The target was an N-acetyltransferase domain-containing protein from unclassified Euryarchaeota, possibly just one domain of it: MAVTPWTIRPIEEGDAPEILLLARSLDKWFNAEGLTKMSHDLRRHEGFVAVRGIRLVGFVTWEPLPSRRANLSWMGVAEAEQGRGIGKGLLEALVRAVRREGVTAVEVSTVADAVDYEPYERTRAFYRAMGFVDERVDPRFWGTGDDRYDRLVLRLDVAPGPDAPDPTP

The starting design was a 79-residue minibinder: MSRKKLFRSKKRKYGDFIYYIASEEGKGDIVFQFKDPLTGEYEVDFIELEKVNEEEAVKKAKEAIDEYIKEKEKKYKKR

Co-folded model of the target and the binder:
Amino acid sequence: MAVTPWTIRPIEEGDAPEILLLARSLDKWFNAEGLTKMSHDLRRHEGFVAVRGIRLVGFVTWEPLPSRRANLSWMGVAEAEQGRGIGKGLLEALVRAVRREGVTAVEVSTVADAVDYEPYERTRAFYRAMGFVDERVDPRFWGTGDDRYDRLVLRLDVAPGPDAPDPTP
Amino acid sequence: MSRKKLFRSKKRKYGDFIYYIASEEGKGDIVFQFKDPLTGEYEVDFIELEKVNEEEAVKKAKEAIDEYIKEKEKKYKKR
Repeated sequence: MAVTPWTIRPIEEGDAPEILLLARSLDKWFNAEGLTKMSHDLRRHEGFVAVRGIRLVGFVTWEPLPSRRANLSWMGVAEAEQGRGIGKGLLEALVRAVRREGVTAVEVSTVADAVDYEPYERTRAFYRAMGFVDERVDPRFWGTGDDRYDRLVLRLDVAPGPDAPDPTP
Repeated sequence: MSRKKLFRSKKRKYGDFIYYIASEEGKGDIVFQFKDPLTGEYEVDFIELEKVNEEEAVKKAKEAIDEYIKEKEKKYKKR
């Protein structure tokens, strides 16, 4: 049986509940506090979804930062759909969109390398494979009391458009 | 696999509110979004259930809107 191809489109009105339902299913990466914050961010952040047929299978969101930067705020791909290039496609759509806005770098925050938890290792590996480089570590950024962990900030430079007239960047 | 039933995020109405629901049959969670008719702003909420079907999801979304109205009583009295 042929698998319906996936496509990427901008987030639309009414997508937020399906995005959050998908994020809820990714409980190795998103806890209740994260889902609450995501629900607020989805009202203001722009982004894209990946869709297979009528099923939402991935998402990415972003917000502007000072100094012509953008923060990649939330990203996820349905567990059954991982490893099929969807995350790469979402990131490429994000980069094209923020380039049009004059953004010169995308930041993303994730759990630092010192945390030995395999899903976070996969997250870091994905971003590094996409060309993100380590920019800084903010010590004890997340958590409370003695249960704190470091934030790793990764950066992806956004190349300017071509020098000569070209079809698209 | 597409065998699991999805409660589609289709536009629904409850009084002057517009709302959307997402849930999968057999999951313990309902996610819904509603648009405040006075501000035009969207609110998103989660409701945990032991078992979900569409009828129960709609009932819970309406209850959440009713509680939202109650919590915002001052705003709605002013209209």

The binder laid its beta sheet against the target helix carrying Pro17, Glu18, Leu20, Leu21 and Arg24. Around that helix lay the target's Glu13, Gly14, Arg43, Ile54 and Arg55, making a hydrophobic patch with a charged rim. Every structure and binding outcome here was computed, not measured. Each trial made substitutions in the binder and was compared with the best design so far, the baseline.

We begin on the binder's fourth strand, with F46L and E48A. Phe46 had packed against the target's Leu20, and Glu48 had formed a salt bridge with its Arg24. The variant was predicted to match the baseline, and was not kept. Leu46 leaned on Arg24, while Ala48 made no lasting contact, suggesting that the salt bridge was dispensable.

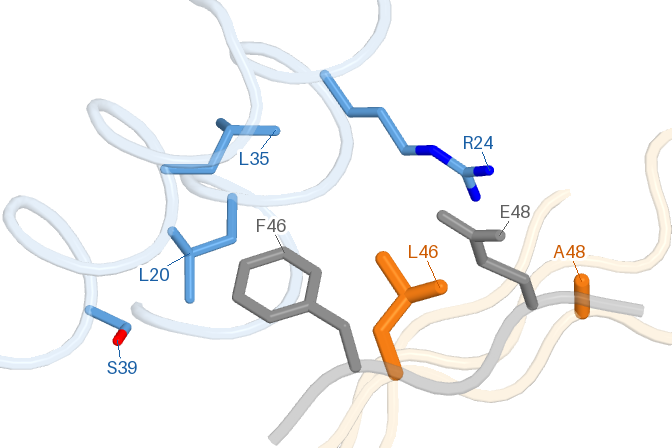
Binder substitutions F46L and E48A (old side chains gray, new ones orange) beside target Leu20, Arg24, Leu35 and Ser39 (blue). Each close-up shows one of several predicted models, with close polar atoms joined by dashes; the description keeps to bonds found in a majority of the models.

The second trial combined A22V and F32M. Ala22 had nestled against target Pro17, Glu18 and Leu21, while Phe32 only grazed Pro17. The predicted result was a loss of binding. No reliable pose emerged; perhaps a branched valine was too bulky so close to the helix, though Met32 could share the blame.

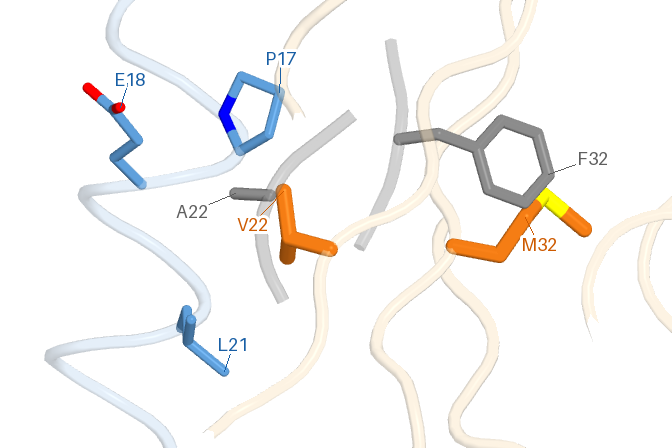
A22V and F32M, with target Pro17, Glu18 and Leu21.

Next came A22P with Y42W. Besides that alanine, this replaced a tyrosine that hydrogen-bonded to target Glu13 and, through its backbone, to Arg43. Predicted affinity declined from the baseline, and again the binder could not be placed with confidence. Proline tends to disrupt strands and tryptophan lacks tyrosine's hydroxyl, so either could have been responsible.

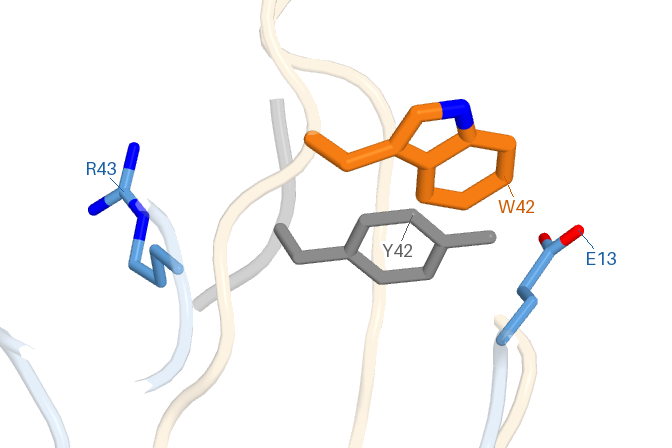
Y42W laid onto the earlier design's pose, with target Glu13 and Arg43.

The fourth trial paired Y20F with F46M. Tyr20 had hydrogen-bonded to target Glu13 and packed against Glu13 and Gly14; Phe46 had rested on Leu20. In sum, the change was computed to be neutral, and the baseline stayed. Phe20 kept the packing without the hydrogen bond, and Met46 lay against Arg24. Apparently the hydroxyl at position 20 could be spared.

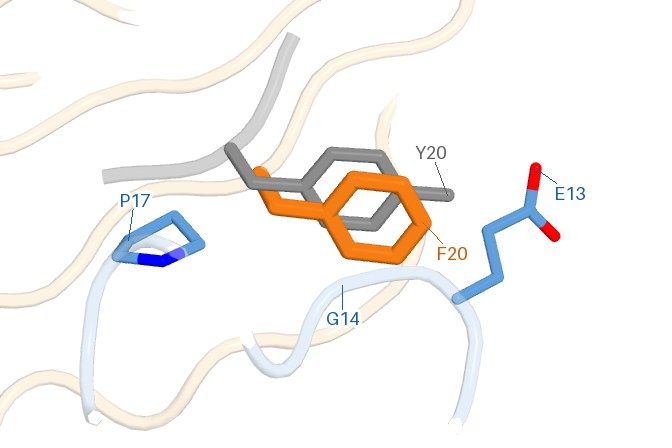
Y20F, with target Glu13, Gly14 and Pro17.

Then came E24Q and V44A. The binder's Glu24 had touched target Leu21 and formed a salt bridge with Arg55, while Val44 brushed Ala16, Leu20 and Ser39. With these substitutions, the binder was predicted to bind less tightly. Without a trustworthy pose, the lost charge could not be separated from the smaller hydrophobic side chain as the cause.

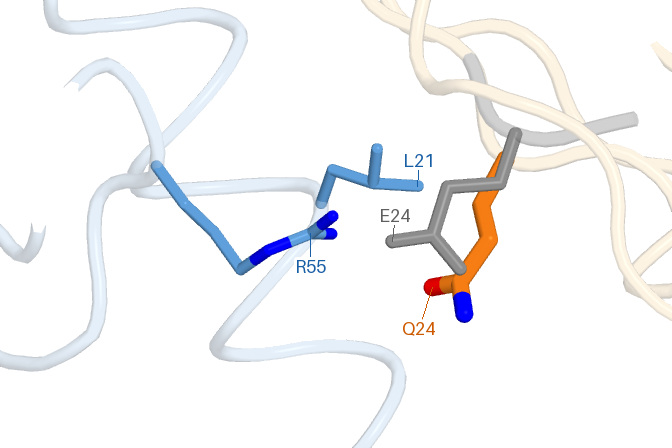
E24Q, with target Leu21 and Arg55.

The sixth trial, K27Y, changed a loop lysine that had no stable hold on the target. The variant was predicted to outperform the baseline by a wide margin, and replaced it. Tyr27 packed against target Arg24, probably because an aromatic ring suits arginine's flat, positive end, which would repel a lysine. Elsewhere, the binder's Lys5 gained a salt bridge to Glu18, while its Glu48 lost the bridge to Arg24 and its Asp29 stopped packing there.

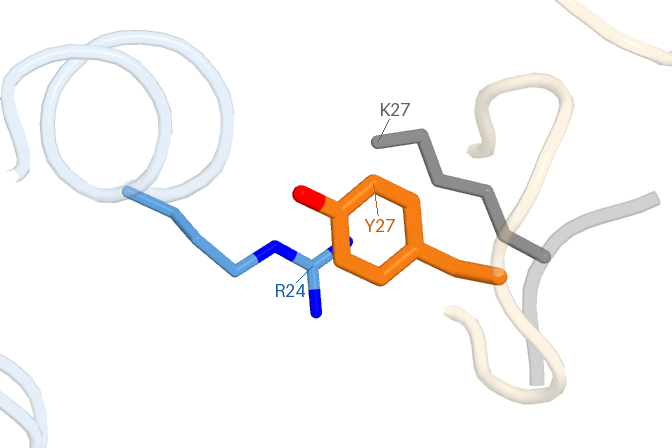
K27Y, with the old binder laid onto the new pose, beside target Arg24.

Now consider Q33W. Gln33, on the third strand, had packed against target Pro17 and hydrogen-bonded to the backbone of Gly14. The modelled result was a large loss of binding, with no dependable pose. Tryptophan presumably could not reproduce that hydrogen bond, and may have been hard to accommodate among the existing neighbours.

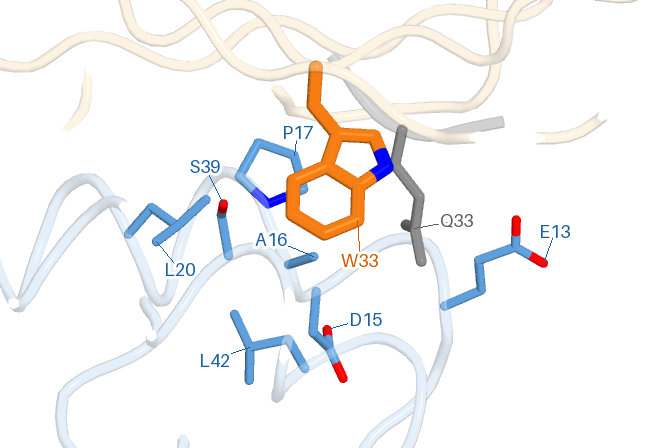
Q33W, with nearby target residues including Glu13, Ala16, Pro17 and Leu20.

The eighth trial joined Y27S to V44F. Tyr27 had lain against target Arg24, and Val44 against Ala16. Predicted affinity fell far below the baseline. Ser27 lost touch with the target, and although Phe44 reached Ala16, Leu20 and Ser39, the binder's Lys5 and Glu24 lost their salt bridges to Glu18 and Arg24. Removing the tyrosine was a likely cause, though the larger Phe44 may have contributed.

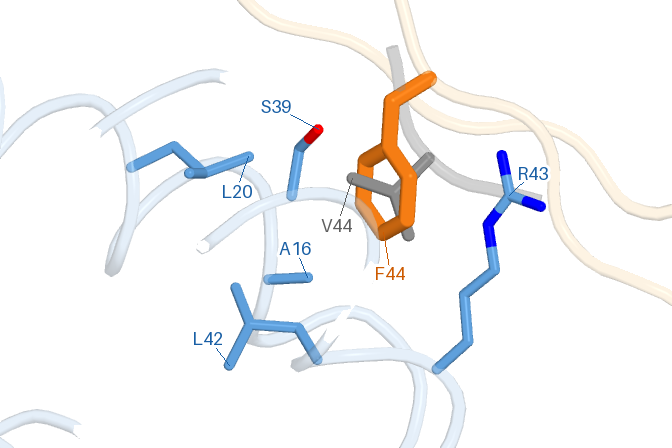
V44F, with target Ala16, Leu20, Ser39, Leu42 and Arg43.

I18M and Y27R followed, replacing an isoleucine that skimmed target Glu13 and, again, the tyrosine on Arg24. Overall, this was a predicted setback. Met18 made no consistent contact, and the binder's Tyr42 let go of Glu13. Arg27 still packed against Arg24, but brought two positive charges together, which plausibly offset the packing.

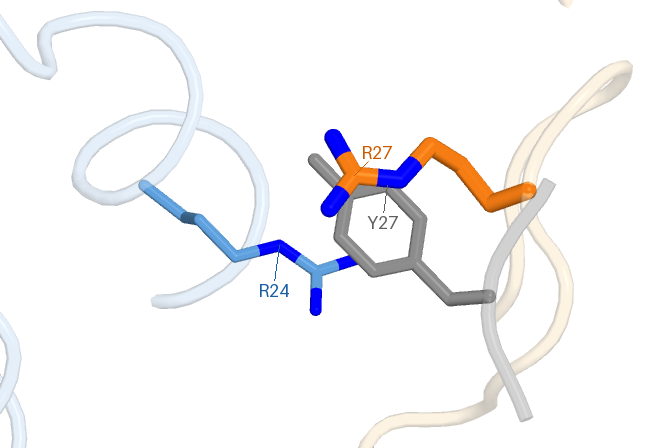
Y27R, with target Arg24.

The tenth trial moved to the binder's N-terminal loop, with R3L and K5L. Arg3 had no regular partner, while Lys5 formed a salt bridge with target Glu18. With both leucines, the binder was predicted to bind more tightly, and became the baseline. Leu3 packed against target Leu21 and Leu22, and Leu5 against Glu18. The binder's Arg8 took over the salt bridge and hydrogen-bonded to the backbone of Ile54. The pair seemed to cover more hydrophobic surface while leaving Glu18 a charged partner.

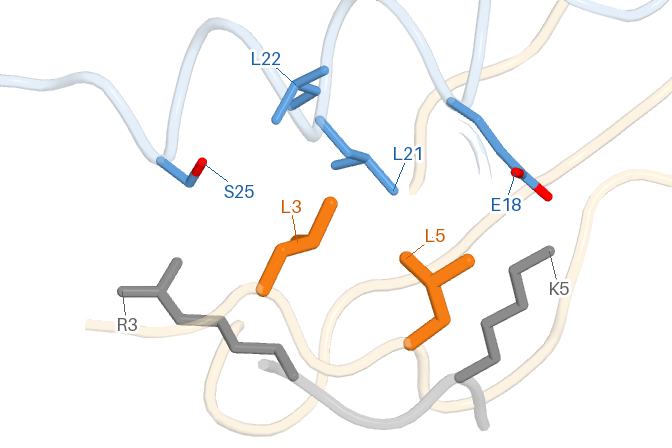
R3L and K5L, with target Glu18, Leu21, Leu22 and Ser25.

Next were E24A and V31W. Glu24 had touched target Leu21 and by now paired with Arg24; Val31 had sat on Pro17, Leu20 and Leu21. The baseline was predicted to remain the better binder. Ala24 gave up the salt bridge, and while Trp31 additionally reached Ser39, the binder's Phe46 came off Leu20. Crowding, or leaving Arg24 with one polar partner fewer, could explain it.

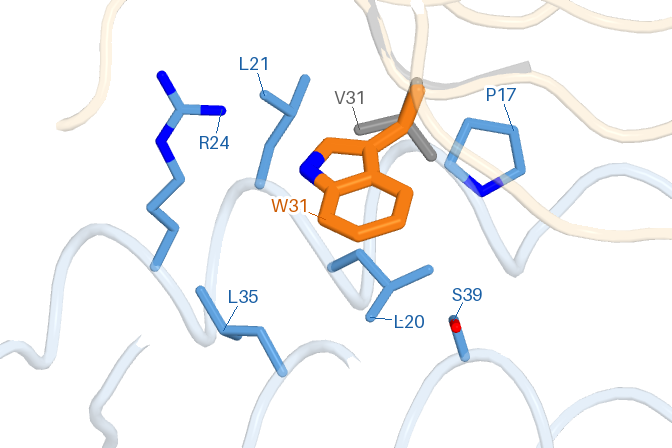
V31W, with target residues including Pro17, Leu20, Leu21 and Ser39.

The twelfth trial made R8K and Y42A. Arg8 had engaged target Glu18 and Ile54, and Tyr42 had packed against and hydrogen-bonded to Glu13. The computed result was weaker binding. Lys8 kept only the packing on Ile54, Ala42 touched Arg43, and the binder's Tyr20 and Lys35 also lost polar links to Glu13. Both acidic target residues lost partners, so either substitution might have mattered.

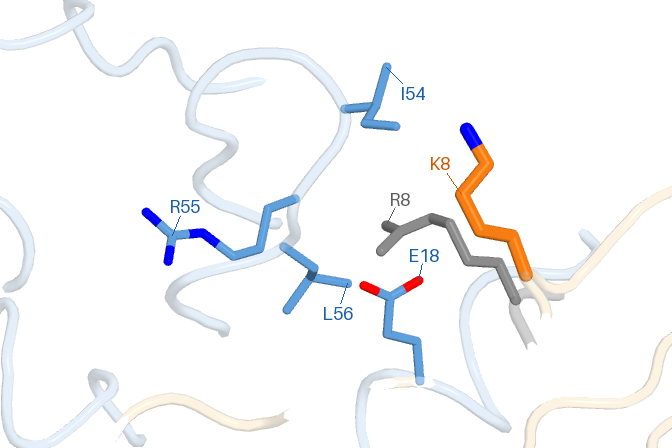
R8K, with target Glu18, Ile54, Arg55 and Leu56.

Then came M1S and K72R. Met1 had only glanced off target Glu79, and Lys72, in the binder's helix, had no steady contact. Predicted affinity improved over the baseline, and both were carried forward. Neither new residue held on to the target in this model, so the contacts did not explain the gain.

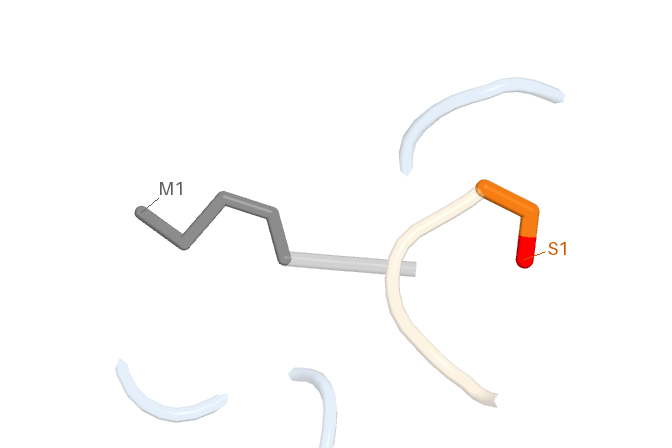
M1S, with the old binder laid onto the new pose and no target residue close enough to draw.

The fourteenth trial was Y20L, at the tyrosine that covered target Glu13 and Gly14 and hydrogen-bonded to Glu13. The verdict was a large predicted setback. Leu20 touched only Gly14, and the binder's Ser9 lost its hold on Gly14 and Glu18. Since phenylalanine had been tolerated earlier, the flat ring probably mattered more than the hydroxyl.

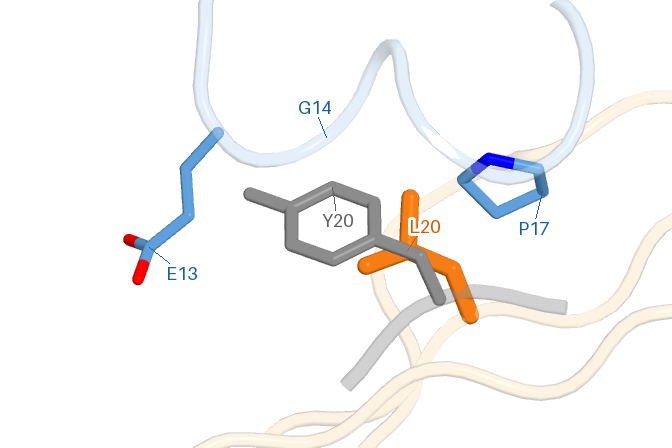
Y20L, with target Glu13, Gly14 and Pro17.

I18T and S23G changed residues that only just reached target Glu13 and Leu21, respectively. With them, the binder was expected to bind about as tightly, and the baseline was retained. Thr18 and Gly23 were equally marginal, suggesting that neither position contributed much to the interface.

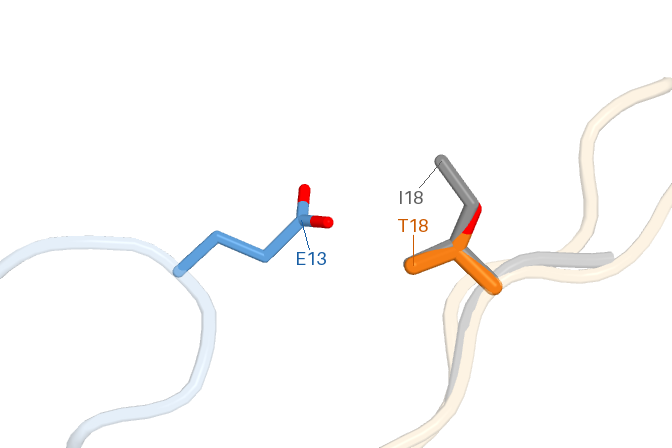
I18T, with target Glu13.

The sixteenth trial combined E24S and F32L. Glu24 had packed against target Leu21 and formed a salt bridge with Arg24, while Phe32 had no persistent contact. The variant was predicted to outperform the baseline, and took its place. Ser24 stayed on Leu21 and hydrogen-bonded to Arg24, something alanine could not offer. A small polar side chain may have suited this spot, although Leu32, still off the target, could have helped indirectly.

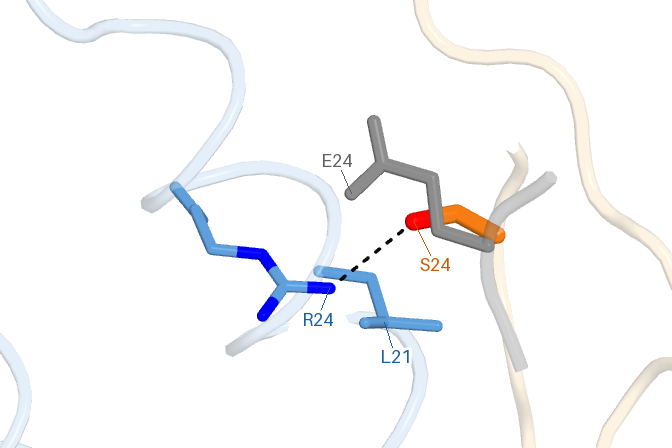
E24S, with target Leu21 and Arg24.

V31A and F46V trimmed two hydrophobic side chains. Val31 had covered target Pro17, Leu20 and Leu21, and Phe46 had spanned Leu20 and Arg24. The prediction was a loss of binding. Ala31 kept the same neighbours, but Val46 scarcely reached Leu20, and the binder's Ser24 slipped off Leu21. Together, the shorter side chains probably left the patch underfilled.

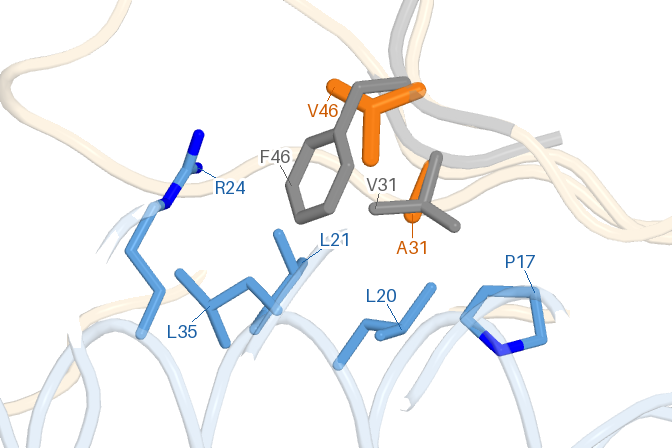
V31A and F46V, with target residues including Pro17, Leu20, Leu21 and Arg24.

The eighteenth trial revisited Q33W, now with Y42T. Gln33 had engaged target Gly14 and Pro17, and Tyr42 had touched Glu13 and Arg43. Predicted affinity declined. This time Trp33 found a place against target Ala16, Pro17, Leu42 and Arg43, perhaps helped by the smaller Thr42. But the hydrogen bonds to Gly14 and Glu13 were gone, as was the binder's Glu43 salt bridge to Arg43, and the added packing apparently did not compensate.

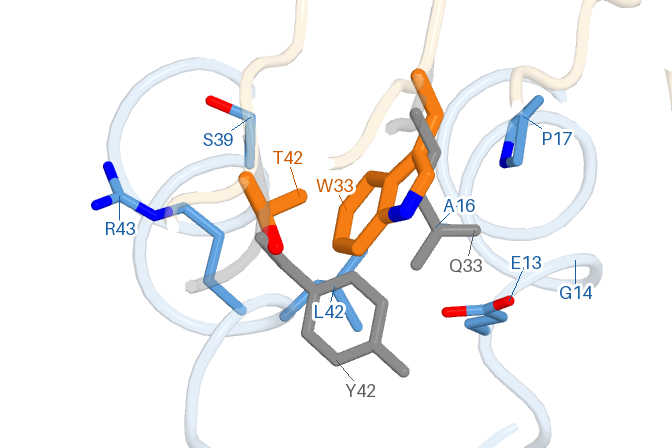
Q33W and Y42T, with target residues including Glu13, Gly14, Pro17 and Arg43.

The best design overall came from the sixteenth trial and carried M1S, R3L, K5L, E24S, K27Y, F32L and K72R: SSLKLLFRSKKRKYGDFIYYIASSEGYGDIVLQFKDPLTGEYEVDFIELEKVNEEEAVKKAKEAIDEYIKEREKKYKKR

It was predicted to bind far better than the starting design, with a confidently modelled interface. In this model, Ser1 also hydrogen-bonded to target Ser25 and Glu79.

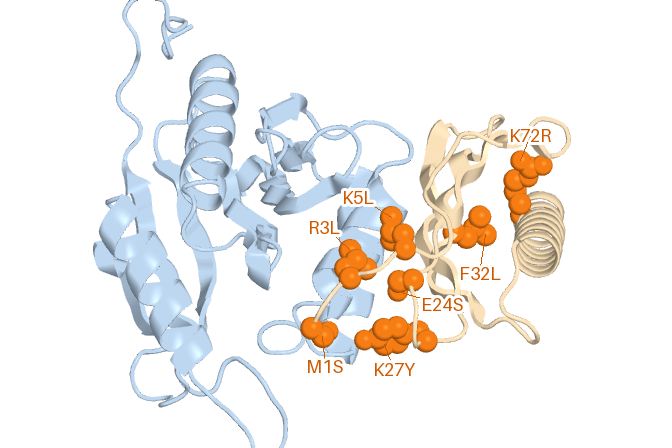
The final complex, with the target pale blue, the binder pale orange and side chains that differ from the start as orange spheres.

So what did this target want? The predictions favored hydrophobic cover for its helix: binder leucines at 3 and 5, a small Ala22, a mid-sized Val31, and phenylalanine at 46, where leucine and methionine were also tolerated. For target Arg24, they favored the aromatic Tyr27, with Ser24 and Asp29 as polar partners. Around the rim, they favored an aromatic ring at binder position 20 over Glu13 and Gly14, Gln33 toward the Gly14 backbone, Tyr42 toward Glu13, and Arg8 toward Glu18.

The predictions argued against a positive charge at binder position 27, leucine at 20 and tryptophan at 33. More tentatively, since these substitutions came in pairs, they argued against extra bulk at 22, 31 or 44, shrinking 31 and 46 together, and replacing Arg8 or Tyr42.